Designing a minibinder against a GNAT family acetyltransferase

The starting design is a minibinder of 63 residues, with two strands and two helices, set against a GNAT family N-acetyltransferase from Gammaproteobacteria.

Target sequence: MWTSWTLLGFGVWVIQCKDTQAIVGTCGFWQGYGWPRELTWWILPEFRGQGIATEASLCAIDHAYNQWHWERVETYMNDNNNAARALVEKLGGEIIHRARFSDGLERNVYHLPNTR

Starting design: QEISSKKDRLRLIGDEEEEDEEVEKLLQKLPMLMRRKKFNDDDDDDEEIDEKILKLAKKLLNR

Computed backbone of the complex, before any changes:
Amino acid sequence: MWTSWTLLGFGVWVIQCKDTQAIVGTCGFWQGYGWPRELTWWILPEFRGQGIATEASLCAIDHAYNQWHWERVETYMNDNNNAARALVEKLGGEIIHRARFSDGLERNVYHLPNTR
Amino acid sequence: QEISSKKDRLRLIGDEEEEDEEVEKLLQKLPMLMRRKKFNDDDDDDEEIDEKILKLAKKLLNR
Repeated sequence: MWTSWTLLGFGVWVIQCKDTQAIVGTCGFWQGYGWPRELTWWILPEFRGQGIATEASLCAIDHAYNQWHWERVETYMNDNNNAARALVEKLGGEIIHRARFSDGLERNVYHLPNTR
Repeated sequence: QEISSKKDRLRLIGDEEEEDEEVEKLLQKLPMLMRRKKFNDDDDDDEEIDEKILKLAKKLLNR
């Protein structure tokens, strides 16, 4: 069975809290067919509000830049997604352009910096 | 493939050794389902997406 990790060399990690062994969400990189590669995350509702998405995203971004040697890390979200925009801004993200996607919606595309 | 966060609180686990075909299909679709909802504390949840992710998490815990 081929996965994103096998086919593309990147994918989405499962997030586990070390002290409780709890599975709390996902974070990593995804590229839909015909879409730009993107940082993506989702935290189980009962574990939200604890800085988990921020911490996991920093880890994923660092890995992409410093282990995979990517030239850029980017993400995008719907305009009404205030939480995702706030997280990306907290990570130091800045808008690099606005694009229309194949679903007919326009979105700002953010660049996420290498903080090393 | 496993990495640790800088604060050493979190472990990020790659799924390259996942053998369950249903889990693999969900993992392949997960970012597409979540594109509308990149959330860490939003009350505007998509009930269907949350249910699929919870099912995935339960499968990972039980194998």

The binder's second strand pairs backbone to backbone with the target at Val14 and Gln16. Binder residues Ile3, Leu10 and Leu12 cover a largely hydrophobic patch between that target strand and a neighboring helix. The binder's first helix lies across target Trp30, Trp35 and Trp41, and its second meets target Trp42 and Leu44.

All structures and effects here come from computation, with none measured by experiment. Each trial is compared with the reference, the best design so far. Changed residues always belong to the binder.

Trial 1. Tryptophan in place of Lys7, glutamine in place of Leu10, methionine in place of Arg35 and glutamate in place of Asp50 are together predicted to be harmful. The variant cannot be placed reliably, so its contacts are unknown. Plausible costs are a polar amide where Leu10 met target Ile15 and Ile52, and removal of the charge that paired Arg35 with target Glu38.

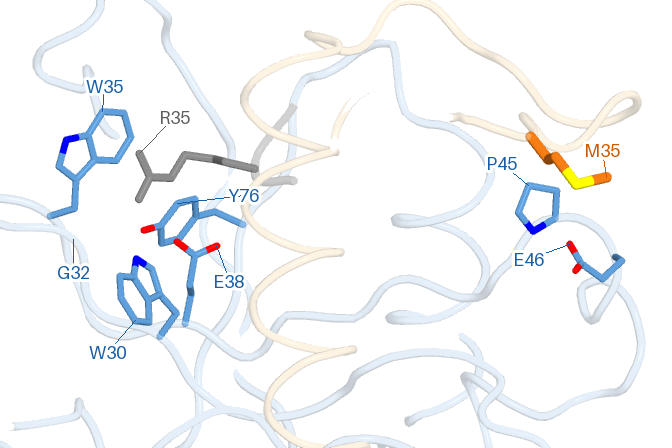
Methionine in place of Arg35 near target Trp35 and Glu38, overlaid on the earlier pose, with the old side chain gray, the new orange and the target's residues blue. These views use one predicted model apiece and draw its polar contacts as dashes; only those that persist from model to model count as bonds in the text.

Trial 2. With alanine in place of Asp15, arginine in place of Leu27, and lysine in place of both Arg35 and Arg36, the prediction is essentially unchanged. Lys35 preserves the contact with target Trp35 and the salt bridge to Glu38, as a long cationic side chain can. The other three positions have little hold on the target before or after.

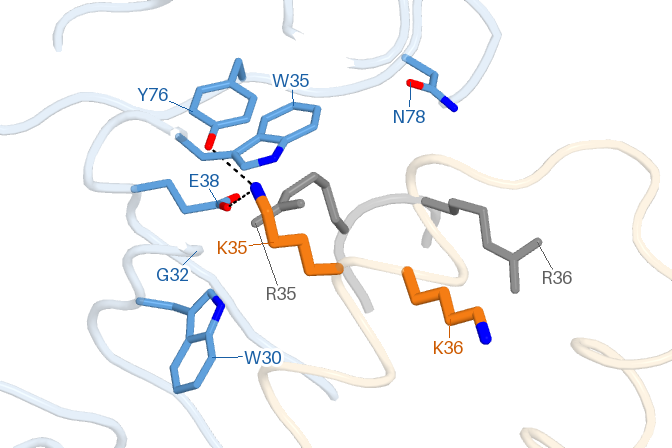
Lysine in place of Arg35 and Arg36, with target Trp35, Glu38 and Tyr76.

Trial 3. Glutamate in place of Asp8, histidine in place of Lys38 and leucine in place of Asp42 are predicted to be tolerated, although the variant's pose is uncertain. In the reference, Asp8 pairs with target Lys18, while Lys38 pairs with target Glu38 and hydrogen bonds to Leu39, Thr75 and Tyr76. Histidine seems unlikely to reproduce that network, so the contacts leave this result unexplained. The starting design remains the reference.

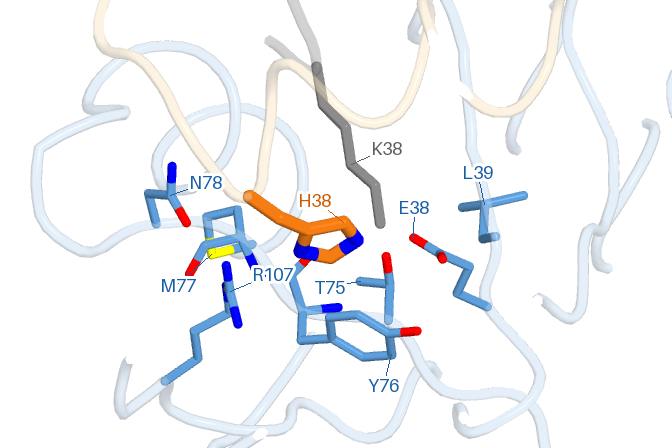
Histidine in place of Lys38, overlaid on the earlier pose, with target Glu38, Thr75 and Tyr76.

Trial 4. Proline in place of both Lys7 and Asp45, serine in place of Asp15 and methionine in place of Phe39 are predicted to be harmless, though no gain. Contact from position 7 to target Glu55 fades, Met39 just grazes target Trp41 and Arg48, and positions 15 and 45 stay peripheral. These side chains appear to contribute little in this pose.

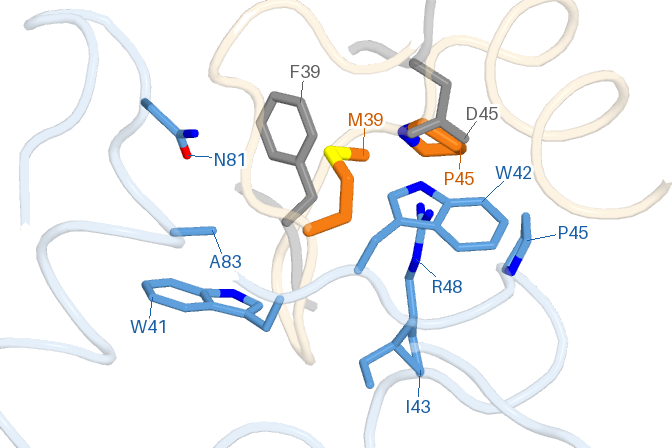
Methionine in place of Phe39 and proline in place of Asp45, with target Trp41 and Arg48.

Trial 5. Arginine in place of Lys7, valine in place of Leu12 and tryptophan in place of Asp50 are disfavored by the calculation. No dependable pose emerges. Valine may be too short to span target Trp13, Ile15 and Cys59 as Leu12 does, and tryptophan cannot replace the salt bridge from Asp50 to target Arg48.

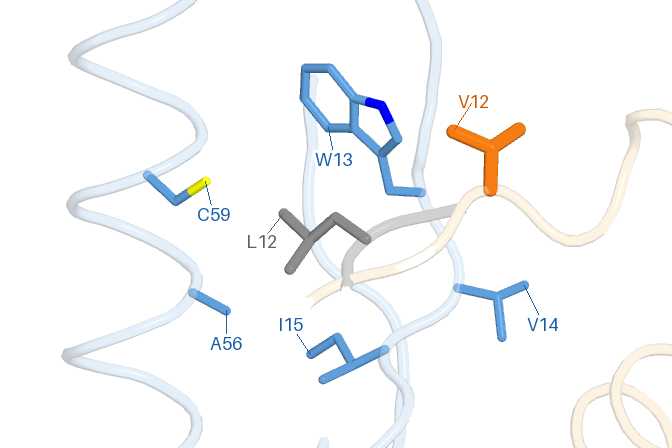
Valine in place of Leu12, overlaid on the earlier pose, with target Trp13, Ile15 and Cys59.

Trial 6. Serine in place of Pro31 and glutamate in place of Asp50 are expected to enhance affinity greatly. Ser31 keeps the contact with target Trp30, and removing a proline may steady the first helix. The longer Glu50 lies against target Trp42 and Leu44, though it gives up the hydrogen bond to Trp42 and the Arg48 salt bridge, and approaches the like-charged Glu46. Binder Asp46 and Ile49 also reach Trp42, so fuller coverage of that ring may contribute. Both changes enter the reference, and Glu50 now looks an unlikely culprit in trial 1.

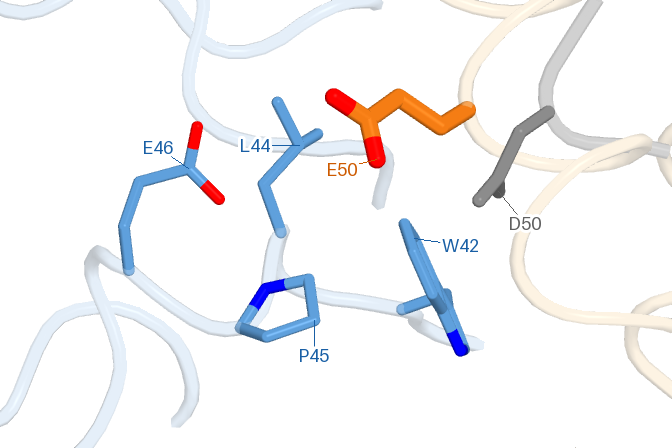
Glutamate in place of Asp50, with the old binder overlaid on the new pose and target Trp42, Leu44 and Glu46.

Trial 7. Aspartate in place of Ser5, serine in place of Arg11 and isoleucine in place of Met34 are predicted to be severely damaging. Without a trustworthy pose, three explanations remain open. Asp5 puts negative charge where serine hydrogen bonded to target Glu55. Ser11 lacks arginine's reach toward target Gln16 and Lys18. Branched isoleucine may fit poorly where flexible methionine settled among target Thr26, Thr40, Trp41 and Trp42.

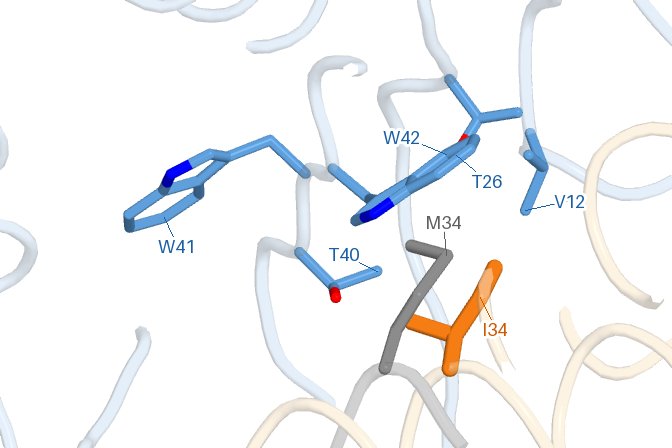
Isoleucine in place of Met34, with target Thr26, Trp41 and Trp42.

Trial 8. Aspartate in place of Ser4 and glutamate in place of Leu27 make no appreciable difference to the calculation. A hydrogen bond from position 4 to target Lys18 becomes a salt bridge, and position 27 remains marginal. A new ion pair need not pay, perhaps because water competes for both charges.

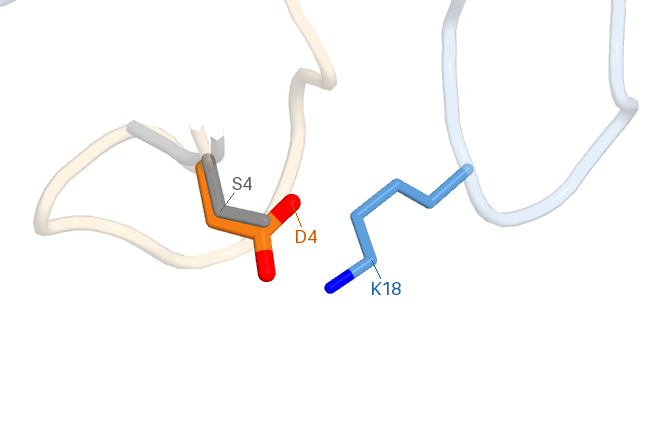
Aspartate in place of Ser4, with target Lys18.

Trial 9. Leucine in place of Ile3, arginine in place of Leu10 and glycine in place of Leu61 are expected to reduce affinity. The binder shifts, and none of the three keeps a stable contact. Ile3 had covered target Trp13, Cys59 and His63, and Leu10 had nestled among Ile15, Cys17, Ile52 and Ala56. Charged arginine plausibly suits that greasy site poorly, echoing glutamine in trial 1.

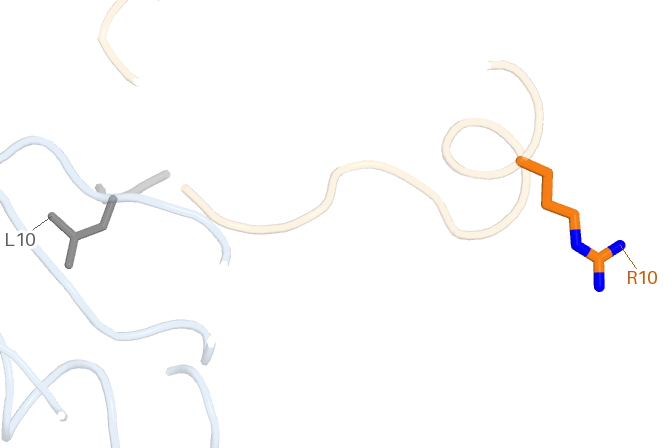
Arginine in place of Leu10, with the old binder overlaid on the new pose and no target residue drawn.

Trial 10. Tyrosine in place of Ser5, isoleucine in place of Leu10, tryptophan in place of Glu16 and proline in place of Glu24 are strongly favored by the calculation. Tyr5 exchanges a hydrogen bond to target Glu55 for contact with Cys59, and Trp16 moves from target Trp5 to Val14. Ile10 retains target Ile15 and Ala56 but loses Cys17 and Ile52, while Pro24 only brushes the target's N-terminus. Added hydrophobic contact may explain the gain, though no change is isolated. All four are carried forward.

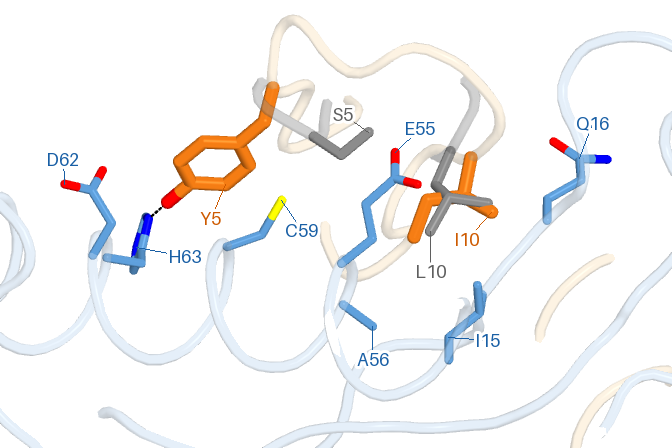
Isoleucine in place of Leu10 and tyrosine in place of Ser5, with target Ile15, Glu55 and Cys59.

Trial 11. Valine in place of both Ile3 and Pro24, with lysine in place of Ile53, is far inferior by the score. The pose moves. The shorter Val3 keeps target His63 but loses Trp13, and Val24 touches Thr3. Lys53 still meets target Trp42 but brings positive charge near Arg48, a possible repulsion that isoleucine avoids.

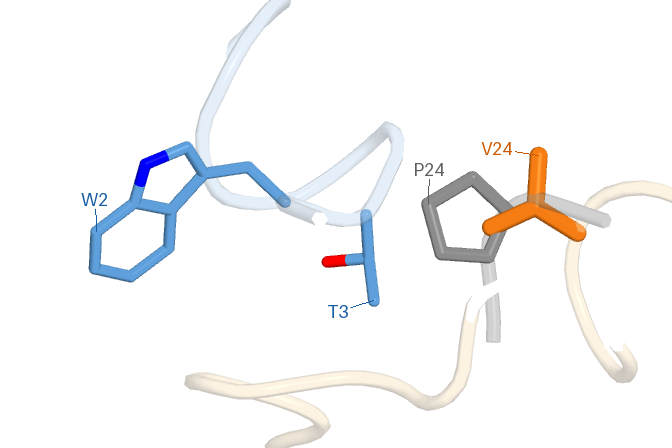
Valine in place of Pro24, with the old binder overlaid on the new pose and target Trp2 and Thr3.

Trial 12. Leucine in place of Ile10, glutamate in place of Gly14, isoleucine in place of Pro24 and methionine in place of Ile53 are predicted to be very harmful. The variant has no reliable placement. Leucine has already fitted position 10, so suspicion falls elsewhere. Glu14 may crowd target Trp5 and Trp13, which glycine just skirted, or the loss of Pro24 or Ile53 may matter.

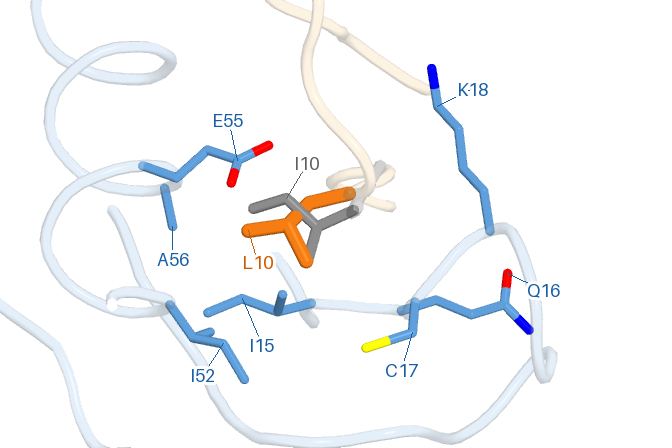
Leucine in place of Ile10, with target Ile15, Ile52 and Ala56.

Trial 13. The calculation disfavors glutamine in place of Tyr5 with tryptophan in place of Pro24. Yet Gln5 keeps target Cys59 and adds a backbone hydrogen bond to Lys18, while Trp24 spreads over target Met1, Trp2 and Thr3. The contacts do not explain the loss. Every variant that replaces Pro24 has fared worse, so its rigidity may help shape the binder.

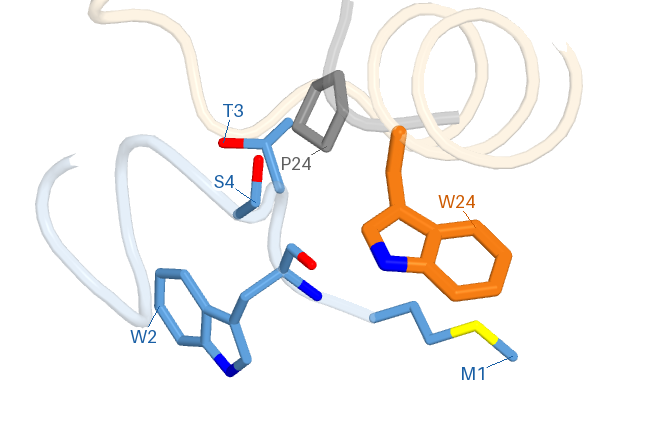
Tryptophan in place of Pro24, with target Met1, Trp2 and Thr3.

Trial 14. Threonine in place of Tyr5, leucine in place of Ile10 and aspartate in place of Phe39 are predicted to be advantageous. Threonine, with both a hydroxyl and a methyl group, hydrogen bonds to target Glu55 while retaining Cys59. Leu10 regains target Ile52 but loses Ala56. Asp39 trades aromatic contacts with target Trp35 and Tyr76 for a salt bridge to Arg107 and a backbone hydrogen bond to Asn78, despite nearby Asp103. This variant becomes the reference.

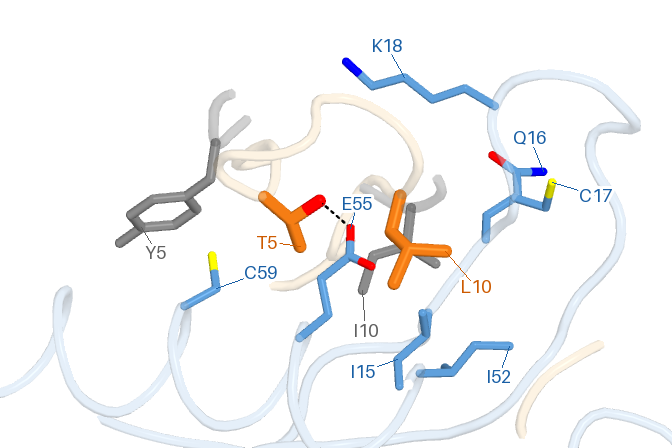
Leucine in place of Ile10 and threonine in place of Tyr5, with target Ile52, Glu55 and Cys59.

Trial 15. Histidine in place of Thr5, tryptophan in place of both Arg11 and Ala57, and serine in place of Val23 are expected to reduce affinity sharply. His5 and Trp11 lose side-chain hydrogen bonds to target Glu55 and Gln16 respectively, and Ser23 lets go of target Thr3. Trp57 reaches from target Ile23 to Trp42 and Leu44, but its bulk may disrupt the close fit that alanine allowed against Val14.

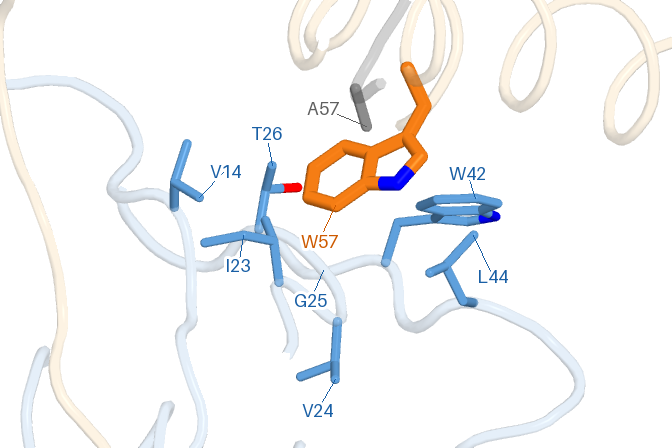
Tryptophan in place of Ala57, with the old binder overlaid on the new pose and target Val14, Ile23 and Trp42.

Trial 16. Lysine in place of Arg35 and proline in place of Asp42 are predicted to be helpful. Lys35 keeps the salt bridge to target Glu38, trades Trp30 and Tyr76 for Trp35, and avoids arginine's close approach to Arg107. Pro42 scarcely reaches target Asn80 but may organize its loop, as binder Asn40 gains a hydrogen bond there. Asp39 loses its salt bridge. Lys35 appeared in neutral trial 2, so the gain may depend on proline or the altered surroundings. Both changes are kept.

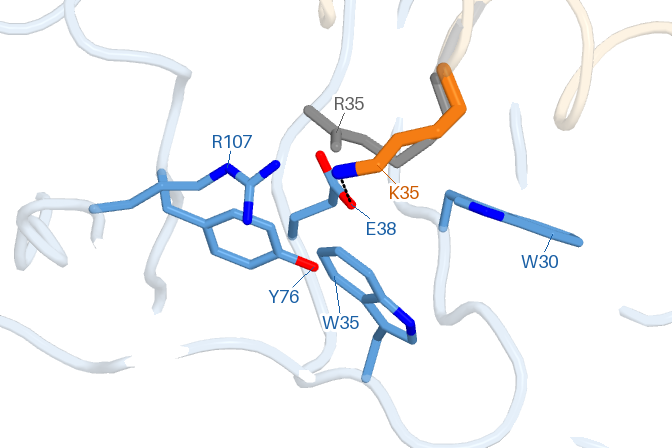
Lysine in place of Arg35, with target Trp35, Glu38 and Arg107.

The best design overall comes from trial 16. It has a confidently modelled interface and is far superior to the start by the score. It carries Thr5, Trp16, Pro24, Ser31, Lys35, Asp39, Pro42 and Glu50.

Final design: QEISTKKDRLRLIGDWEEEDEEVPKLLQKLSMLMKRKKDNDPDDDDEEIEEKILKLAKKLLNR

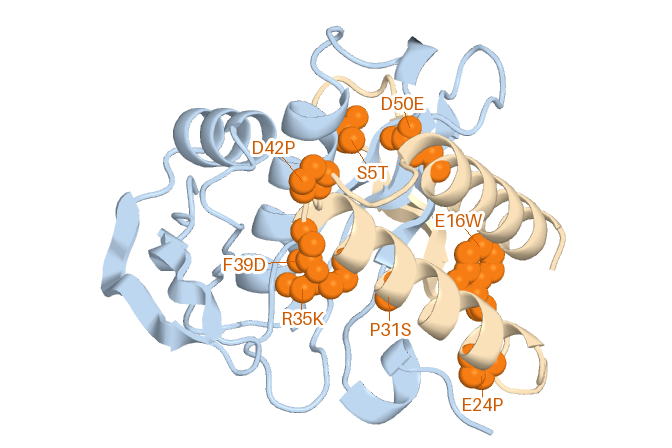
The final complex, target pale blue and binder pale orange, with side chains that differ from the start as orange spheres.

The predictions favor a binder that pairs its backbone with target Val14, Gln16 and Lys18 and covers the adjoining hydrophobic patch with aliphatic side chains: Ile3, Leu12, and leucine or isoleucine at position 10. At the rim, they favor Thr5 beside target Glu55 and Cys59, and Arg11 reaching target Gln16. Along the helices, flexible Met34, hydrophobic Ile53 and the long Glu50 cover target Trp42, the last also pairing with Arg48 in the final model. Positive side chains at 35 and 38 meet target Glu38, although Lys38 is not shown to be essential. The favored designs also keep Ser31, rigid Pro24 and Pro42, and Trp16 against target Val14.

Because changes come in groups, the warnings are inferences. The calculations argue against polar side chains at position 10, shorter ones at 3 and 12, bulk at 14 and 57, negative charge at 5 and positive charge at 53. Extra contacts alone do not ensure a better prediction.